The target is a bacterial NIPSNAP family protein.

Target sequence: MIYEMRTYDVKPGLLAAYLKLFNDVGMPERKPYNNLVGFWFTEFGPLNQVIHIWKWDSLDQRTLLRAELMQNPKWTNNFLPLAMPMLNKMTSVILNPAQFSPLQ

Starting nanobody, numbered sequentially along the chain: QVQLVESGGGLVQAGGSLRLSCAASGSGFSEGAMGWYRQAPGKQRELVAAISTAGRAVYADSVKGRFTISRDNAKNTVYLQMNSLKPGDTAVYYCNLSRYYKGTEFEYWGQGTQVTVSS

Here is the predicted structure of the unmutated complex.
């Protein structure tokens, strides 16, 4: 397993709207992949951030399944066009589990 | 190529109402979210409200409960009903269409319509 940690800077005044949009529109389309580890938002430190971690079998699987997601009209027409304008910055980091990690 | 034309701006007293309209022409309209942005002098353009092709709306916290976005897909038109206007709502309001096609974002803007709220 590899893990992808995504960190998004949400524009001020839009964090609640982003979380609701992801819950109501984004998650139903992501749920069949069964790979969300956790989804968090910040209240201290860097404000207006969401942090979410996804598990993948490999980078090749990630590439295949994300390409499939990008052909889903509920994702590309109903989620992305509303979600992307709420964001200032997006980062992604691929993580390998350490041997002692409970998530392998 | 999509063209967006805004209308309905003007001068209104605080507490008043305005309804903005944005008509889209050209191909590809049915596949995009439409929205309203505003820019006050000396400030960055900010999202006000957006609506998907399926009719799901999102609002900035500053306008939630006062503004309502709606969409008529048959007329390729998006509306912004602005109630309980405040002087801080004074800005140029821009219509936007944003869509993804084959992994590429396409974004279109109108020329803007002025809204001025006097105290």

Every structure and outcome here was computed, and none has been confirmed by experiment.

## Variant 1: S52G+Y100D

Predicted affinity after S52G+Y100D stood below that of the starting design, which was kept. The binder's Ser52, in CDR2, had rested against target Asn78 and Leu82, while its Tyr100, in CDR3, covered target Leu80, Pro81 and Met84. The variant could not be placed reliably on the target. A charged aspartate seems a poor match for that greasy patch, though losing the serine side chain may also have mattered.

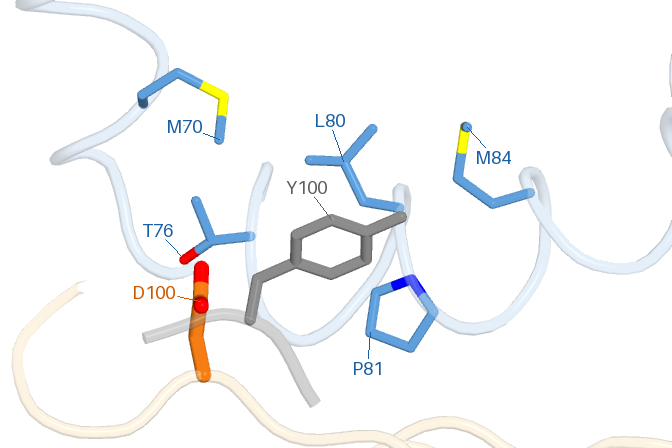
Y100D laid onto the earlier pose, with the old side chain in gray, the new one in orange, and target residues including Leu80, Pro81 and Met84 in blue. Only one of the repeated predictions is pictured each time, with dashes for its possible hydrogen bonds; the description keeps to bonds found in a majority of the models.

## Variant 2: S52A+S98F

The binding prediction for S52A+S98F was a large gain, and both edits were carried forward. In CDR3, Ser98 had only grazed target Pro81, whereas Phe98 lay against Pro81, Met84 and Pro85. Proline rings and methionine make good nonpolar partners for an aromatic ring, so this may explain much of the gain.

The binder's Ala52 kept target Leu82 but lost Asn78. Nearby, binder Ala33 picked up Leu82, and binder Thr53 lost its hydrogen bond to Asn78.

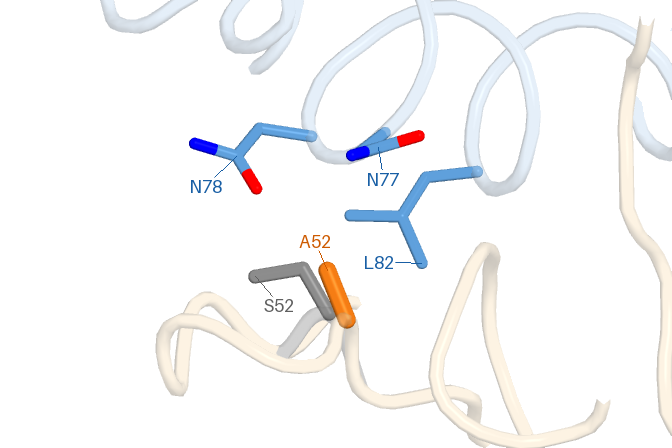
S52A beside target Asn77, Asn78 and Leu82.

## Variant 3: Y59L+F98Y

Between Y59L+F98Y and the best design so far, the better predicted binder was the existing design. The contacts do not explain why. Binder Tyr98 met target Pro81, Met84 and Pro85 just as phenylalanine had, and binder position 59 brushed target Leu14 and Ala17 with either side chain. The added hydroxyl at 98 may be unwelcome on a nonpolar surface, or Tyr59 may help support the nanobody itself.

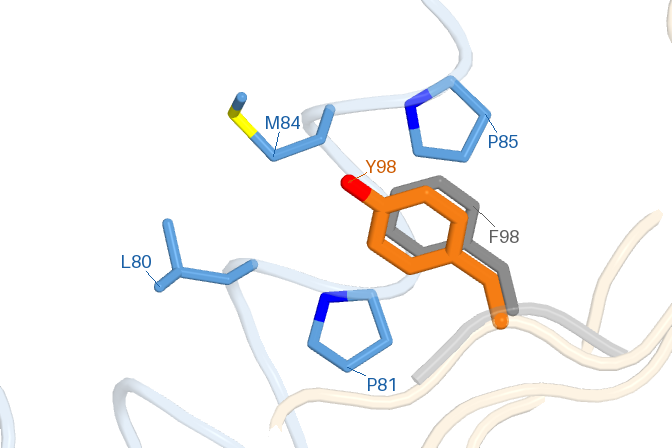
F98Y beside target Leu80, Pro81, Met84 and Pro85.

## Variant 4: E31H+A52Y

E31H+A52Y was expected to weaken binding greatly and was dropped. The binder's Glu31, in CDR1, had made only glancing contact with target Asn77, while its Ala52 sat against target Leu82. No dependable pose emerged for the variant. A tyrosine ring in place of a methyl group could crowd the target helix, although the histidine's share in the loss is unknown.

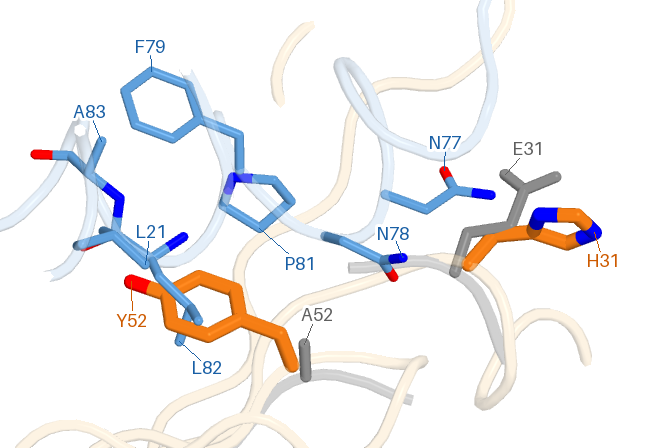
E31H+A52Y laid onto the earlier pose, near target Asn77, Asn78, Pro81 and Leu82.

## Variant 5: V58I+F98G

Modelled binding after V58I+F98G was far weaker, so neither edit was kept. Binder Val58 had nestled among target Leu21, Leu82 and Met86, and binder Phe98 had covered target Pro81, Met84 and Pro85. The variant's placement was uncertain. Glycine removes the whole aromatic side chain and loosens the backbone, which makes it the likelier culprit, but isoleucine's extra carbon was not tested alone.

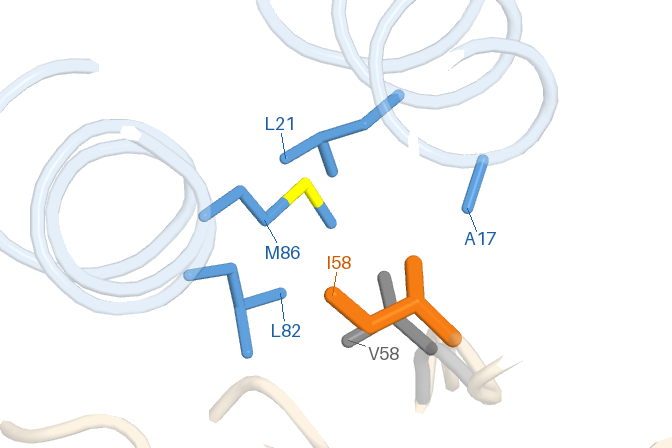
V58I beside target Ala17, Leu21, Leu82 and Met86.

## Variant 6: R56P+Y100I

Predicted affinity for R56P+Y100I went up, making this the best design so far. Binder Arg56 had formed a salt bridge with target Asp24 and touched Val25 and Leu82, but it also sat near the like charge of target Lys20. Pro56 kept only Val25. Relief from that repulsion may have offset the lost salt bridge.

In CDR3, Tyr100 had been lying against target Met70 and Leu80, and Ile100 retained Leu80, a natural partner for an aliphatic side chain. Binder Ala52 also gained contact with target Asn78. Either edit could have driven the improvement.

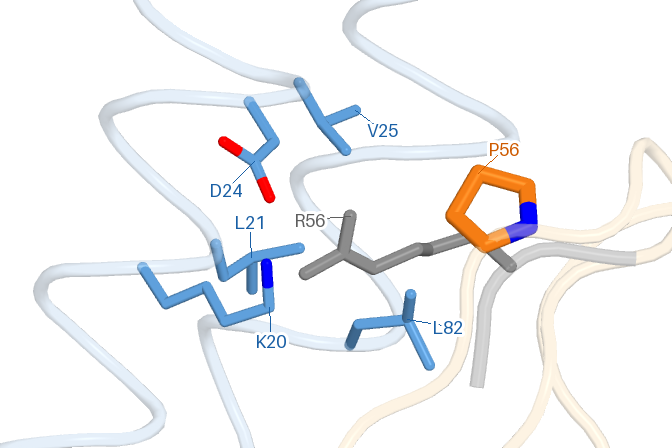
R56P beside target Lys20, Asp24, Val25 and Leu82.

## Variant 7: G32T+F98L

Computed affinity after G32T+F98L fell far below that of the best design so far. Binder Leu98 reached target Pro81 but missed Met84 and Pro85, which the phenylalanine had covered. Binder Gly32 had skimmed target Asn77 and Pro81, while Thr32 skimmed only Asn77.

The neighbours shifted too. Binder Ala33 left Pro81 for target Asn78 and a backbone hydrogen bond with Asn77. Binder Ala52 lost target Asn78 and Leu82, and binder Ala50 took up Leu82. The new contacts apparently could not replace the old nonpolar fit.

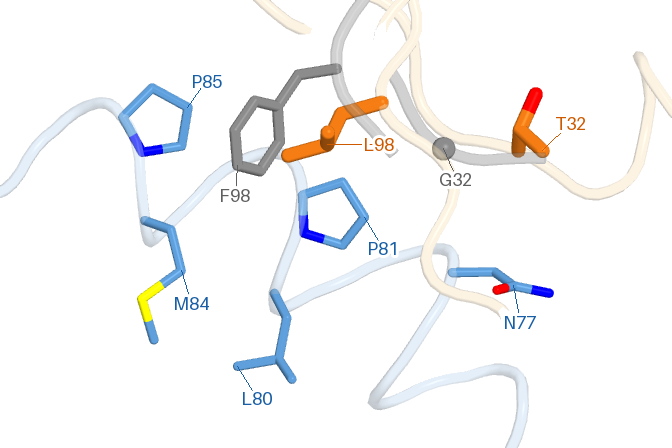
G32T+F98L beside target Asn77, Pro81, Met84 and Pro85.

## Variant 8: G32I+A54T

For G32I+A54T, the prediction was a large loss of binding, and both edits were discarded. Binder Ile32 and Thr54 hardly reached target Asn77 and Asn78, respectively, much like the residues they replaced. Binder Ala33 and Thr53 gained hydrogen bonds involving the backbone with those asparagines, and binder Ala50 met target Leu82. However, Ala33 came off target Pro81, and binder Ala52 and Val58 both came off Leu82. The resemblance to the previous variant suggests that a side chain at 32 changes how the binder sits on the helix.

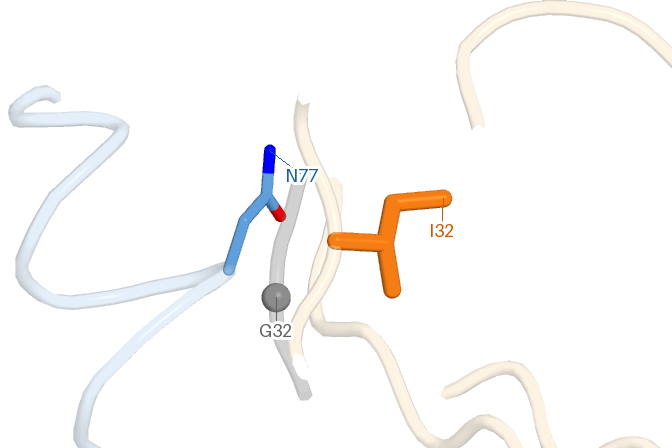
G32I beside target Asn77, with the old binder laid onto the new pose.

## Variant 9: E31I+G32S

Of E31I+G32S and the best design so far, the latter was by far the better predicted binder. In that design, Glu31 leaned on target Asn77, and Gly32 lightly touched target Asn77 and Pro81. The variant gave no trustworthy structure to compare. Even serine may be too much at 32 if CDR1 needs glycine's backbone freedom, though putting isoleucine beside a polar asparagine could also have hurt.

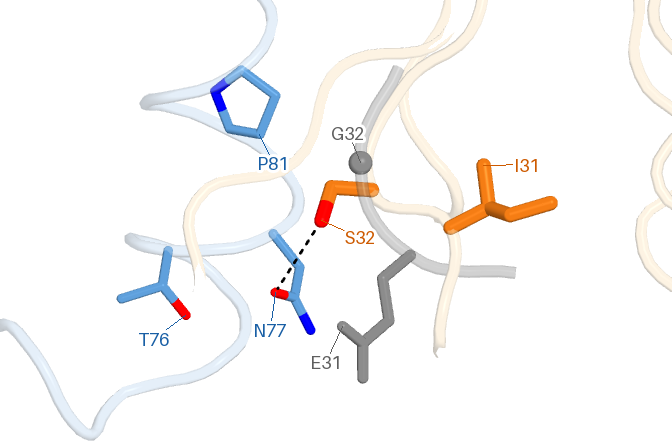
E31I+G32S beside target Thr76, Asn77 and Pro81.

## Variant 10: A52M+F98W

A52M+F98W was predicted to weaken binding sharply and was set aside. Binder Ala52 had fitted against target Asn78 and Leu82, and binder Phe98 against target Pro81, Met84 and Pro85. The new contacts could not be assigned with confidence. Both replacements are hydrophobic but larger, so one or both probably exceeded the available room.

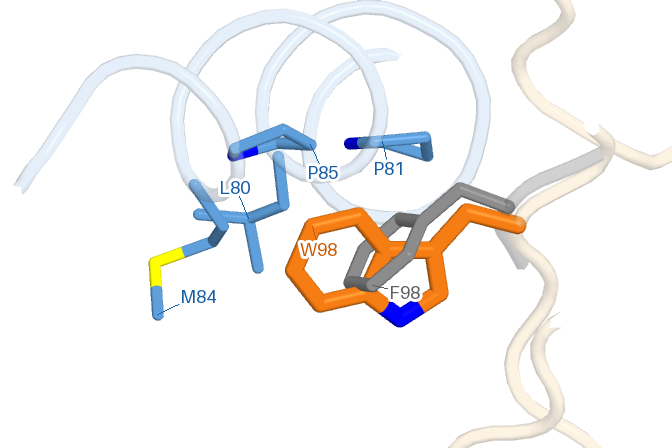
F98W laid onto the earlier pose, near target Leu80, Pro81, Met84 and Pro85.

## Variant 11: A33V+A52F

After A33V+A52F, computed binding was much weaker, and both alanines stayed. They had sat directly on the target helix, binder Ala33 against Pro81 and Leu82, and binder Ala52 against Asn78 and Leu82. The variant found no convincing pose. Where a methyl group already reaches the target, extra bulk may simply hold the two proteins apart.

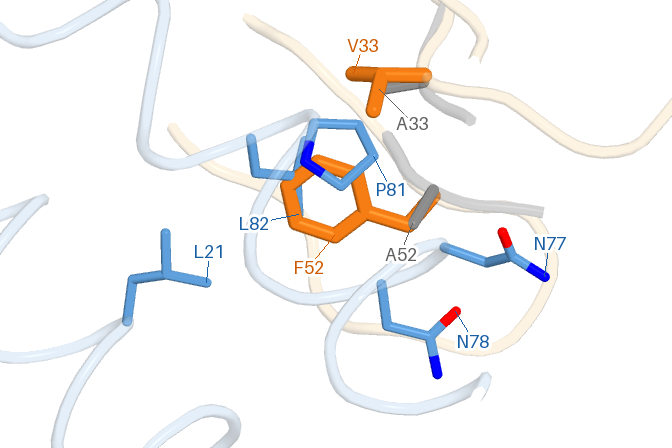
A33V+A52F laid onto the earlier pose, near target Asn78, Pro81 and Leu82.

## Variant 12: A54N+P56Y

Predicted affinity rose with A54N+P56Y, and both edits joined the best design so far. Where binder Pro56 had touched only target Val25, Tyr56 spread across Leu21, Asp24 and Val25 and formed a hydrogen bond to Asp24. Tyrosine seems suited to this mixed patch, offering a ring and a hydroxyl without bringing a positive charge near target Lys20.

Binder Asn54 settled against target Asn78, which alanine had scarcely reached, and binder Thr53 regained its hydrogen bond to that residue. Both edits may therefore have contributed.

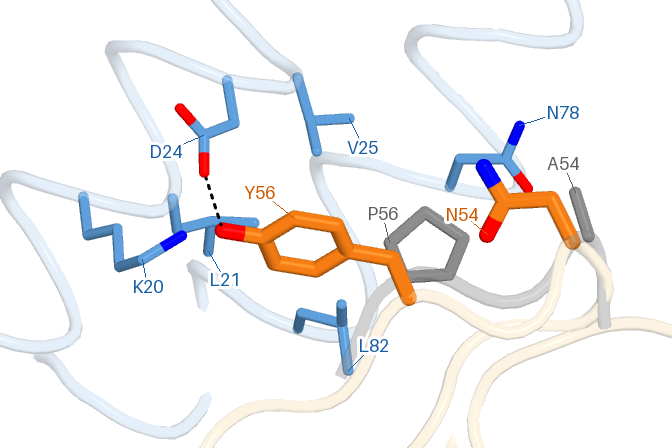
A54N+P56Y beside target Leu21, Asp24, Val25 and Asn78.

## Variant 13: A52S+N54S

Modelled affinity after A52S+N54S stood about level with that of the best design so far, which was retained. Binder Ser52 held on to target Leu82 but lost Asn78, and binder Ser54 only brushed Asn78. Meanwhile, binder Tyr56 gained a hydrogen bond to target Lys20. Either these changes balanced out, or close packing on Asn78 matters little.

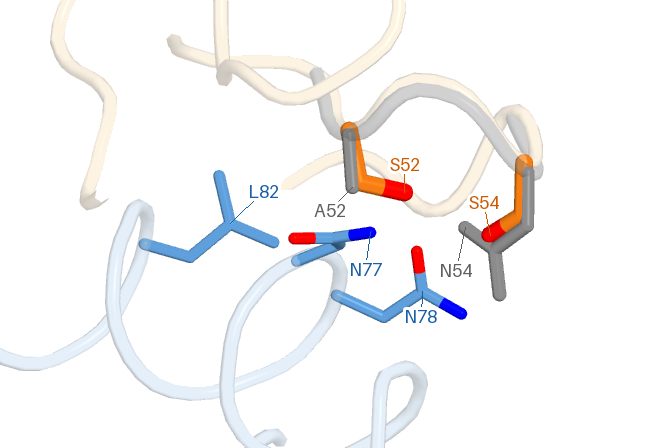
A52S+N54S beside target Asn77, Asn78 and Leu82.

## Variant 14: N54G+Y56G

The binding forecast for N54G+Y56G was a heavy loss, so the pair was rejected. The edits removed the binder's Asn54 side chain from target Asn78 and its Tyr56 from target Leu21, Asp24 and Val25, hydrogen bond included. The variant had no well-defined placement. Besides giving up that surface, two more glycines could have made CDR2 too flexible.

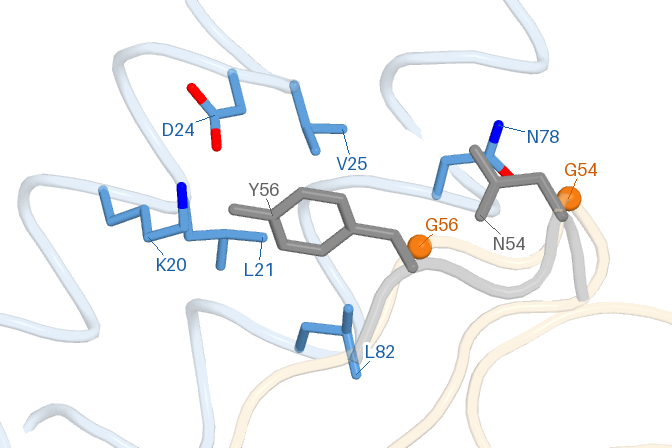
N54G+Y56G beside target Leu21, Asp24, Val25 and Asn78.

## Variant 15: I51A+Y56I

Compared with I51A+Y56I, the best design so far remained the better predicted binder. Binder Ile56 touched target Val25 and Leu82, but lacked tyrosine's contact with Leu21 and its hydrogen bond to Asp24. Binder Thr53 also lost its bond to target Asn78. These losses may explain the drop. Binder position 51 stayed at the fringe of target Leu82, though shrinking it could have weakened the support for CDR2.

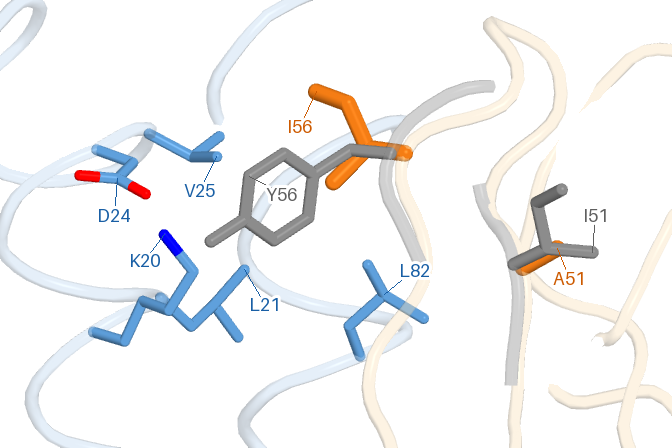
I51A+Y56I beside target Leu21, Asp24, Val25 and Leu82.

## Variant 16: T53P+Y56K

T53P+Y56K was expected to reduce binding severely and was not adopted. Its pose was too uncertain to interpret. Proline lacks the hydroxyl of binder Thr53, which had hydrogen-bonded to target Asn78, and it might distort the loop. Lysine could in principle pair with target Asp24, but it gives up the Tyr56 ring against target Leu21 and Val25 and risks repulsion from Lys20.

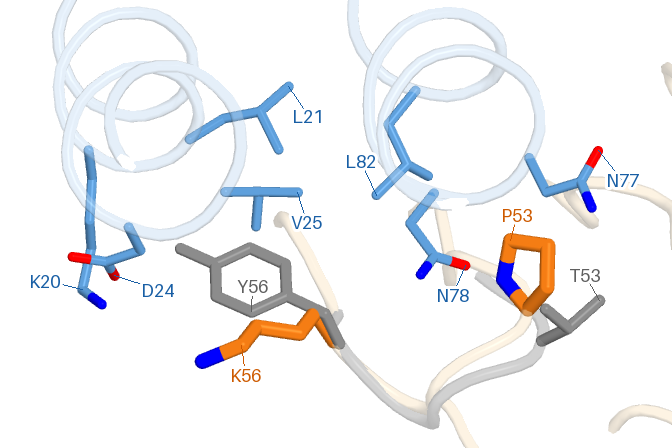
T53P+Y56K laid onto the earlier pose, near target Lys20, Asp24, Val25 and Asn78.

## What this target wants

The best design overall was variant 12, carrying S52A+A54N+R56Y+S98F+Y100I relative to the start. It was predicted to bind far better than the starting nanobody, with a confidently modelled interface.

Final sequence: QVQLVESGGGLVQAGGSLRLSCAASGSGFSEGAMGWYRQAPGKQRELVAAIATNGYAVYADSVKGRFTISRDNAKNTVYLQMNSLKPGDTAVYYCNLFRIYKGTEFEYWGQGTQVTVSS

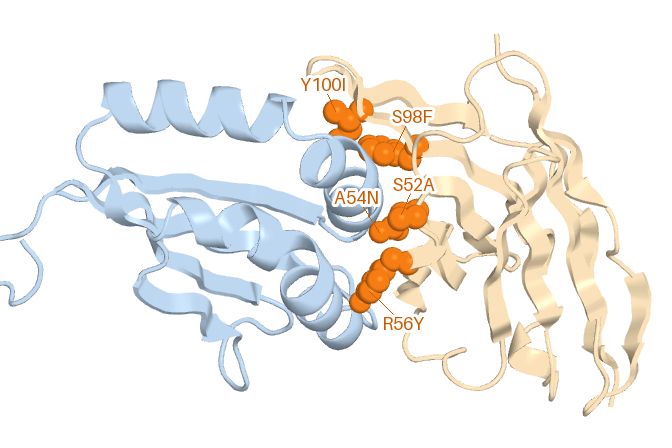
The final complex, with the target in pale blue, the binder in pale orange, and side chains that differ from the start as orange spheres.

The predictions favor a binder that closely covers the target's nonpolar helical stretch from Leu80 to Met86. In CDR3, that means phenylalanine at 98 over target Pro81, Met84 and Pro85, and a hydrophobic residue such as isoleucine at 100 against target Leu80. Around target Leu82, they favor small binder residues: alanine at 33, alanine or serine at 52, and valine at 58.

Beside this core, they favor binder Tyr56 spanning target Leu21, Asp24 and Val25, with binder Thr53 hydrogen-bonding to target Asn78 and a modest polar residue, asparagine or serine, at 54. The binder's framework residues Leu47 and Asp61 met target Leu14 and Gly13, respectively, but were never varied.

Because the edits came in pairs, each single-position preference is an inference. With that caveat, the predictions argue against replacing binder Gly32, adding bulk at 33 or 52, swapping out Phe98 or Tyr56, and placing proline at 53 or aspartate at 100. They also disfavor trading the close fit on target Pro81 and Leu82 for extra backbone hydrogen bonds.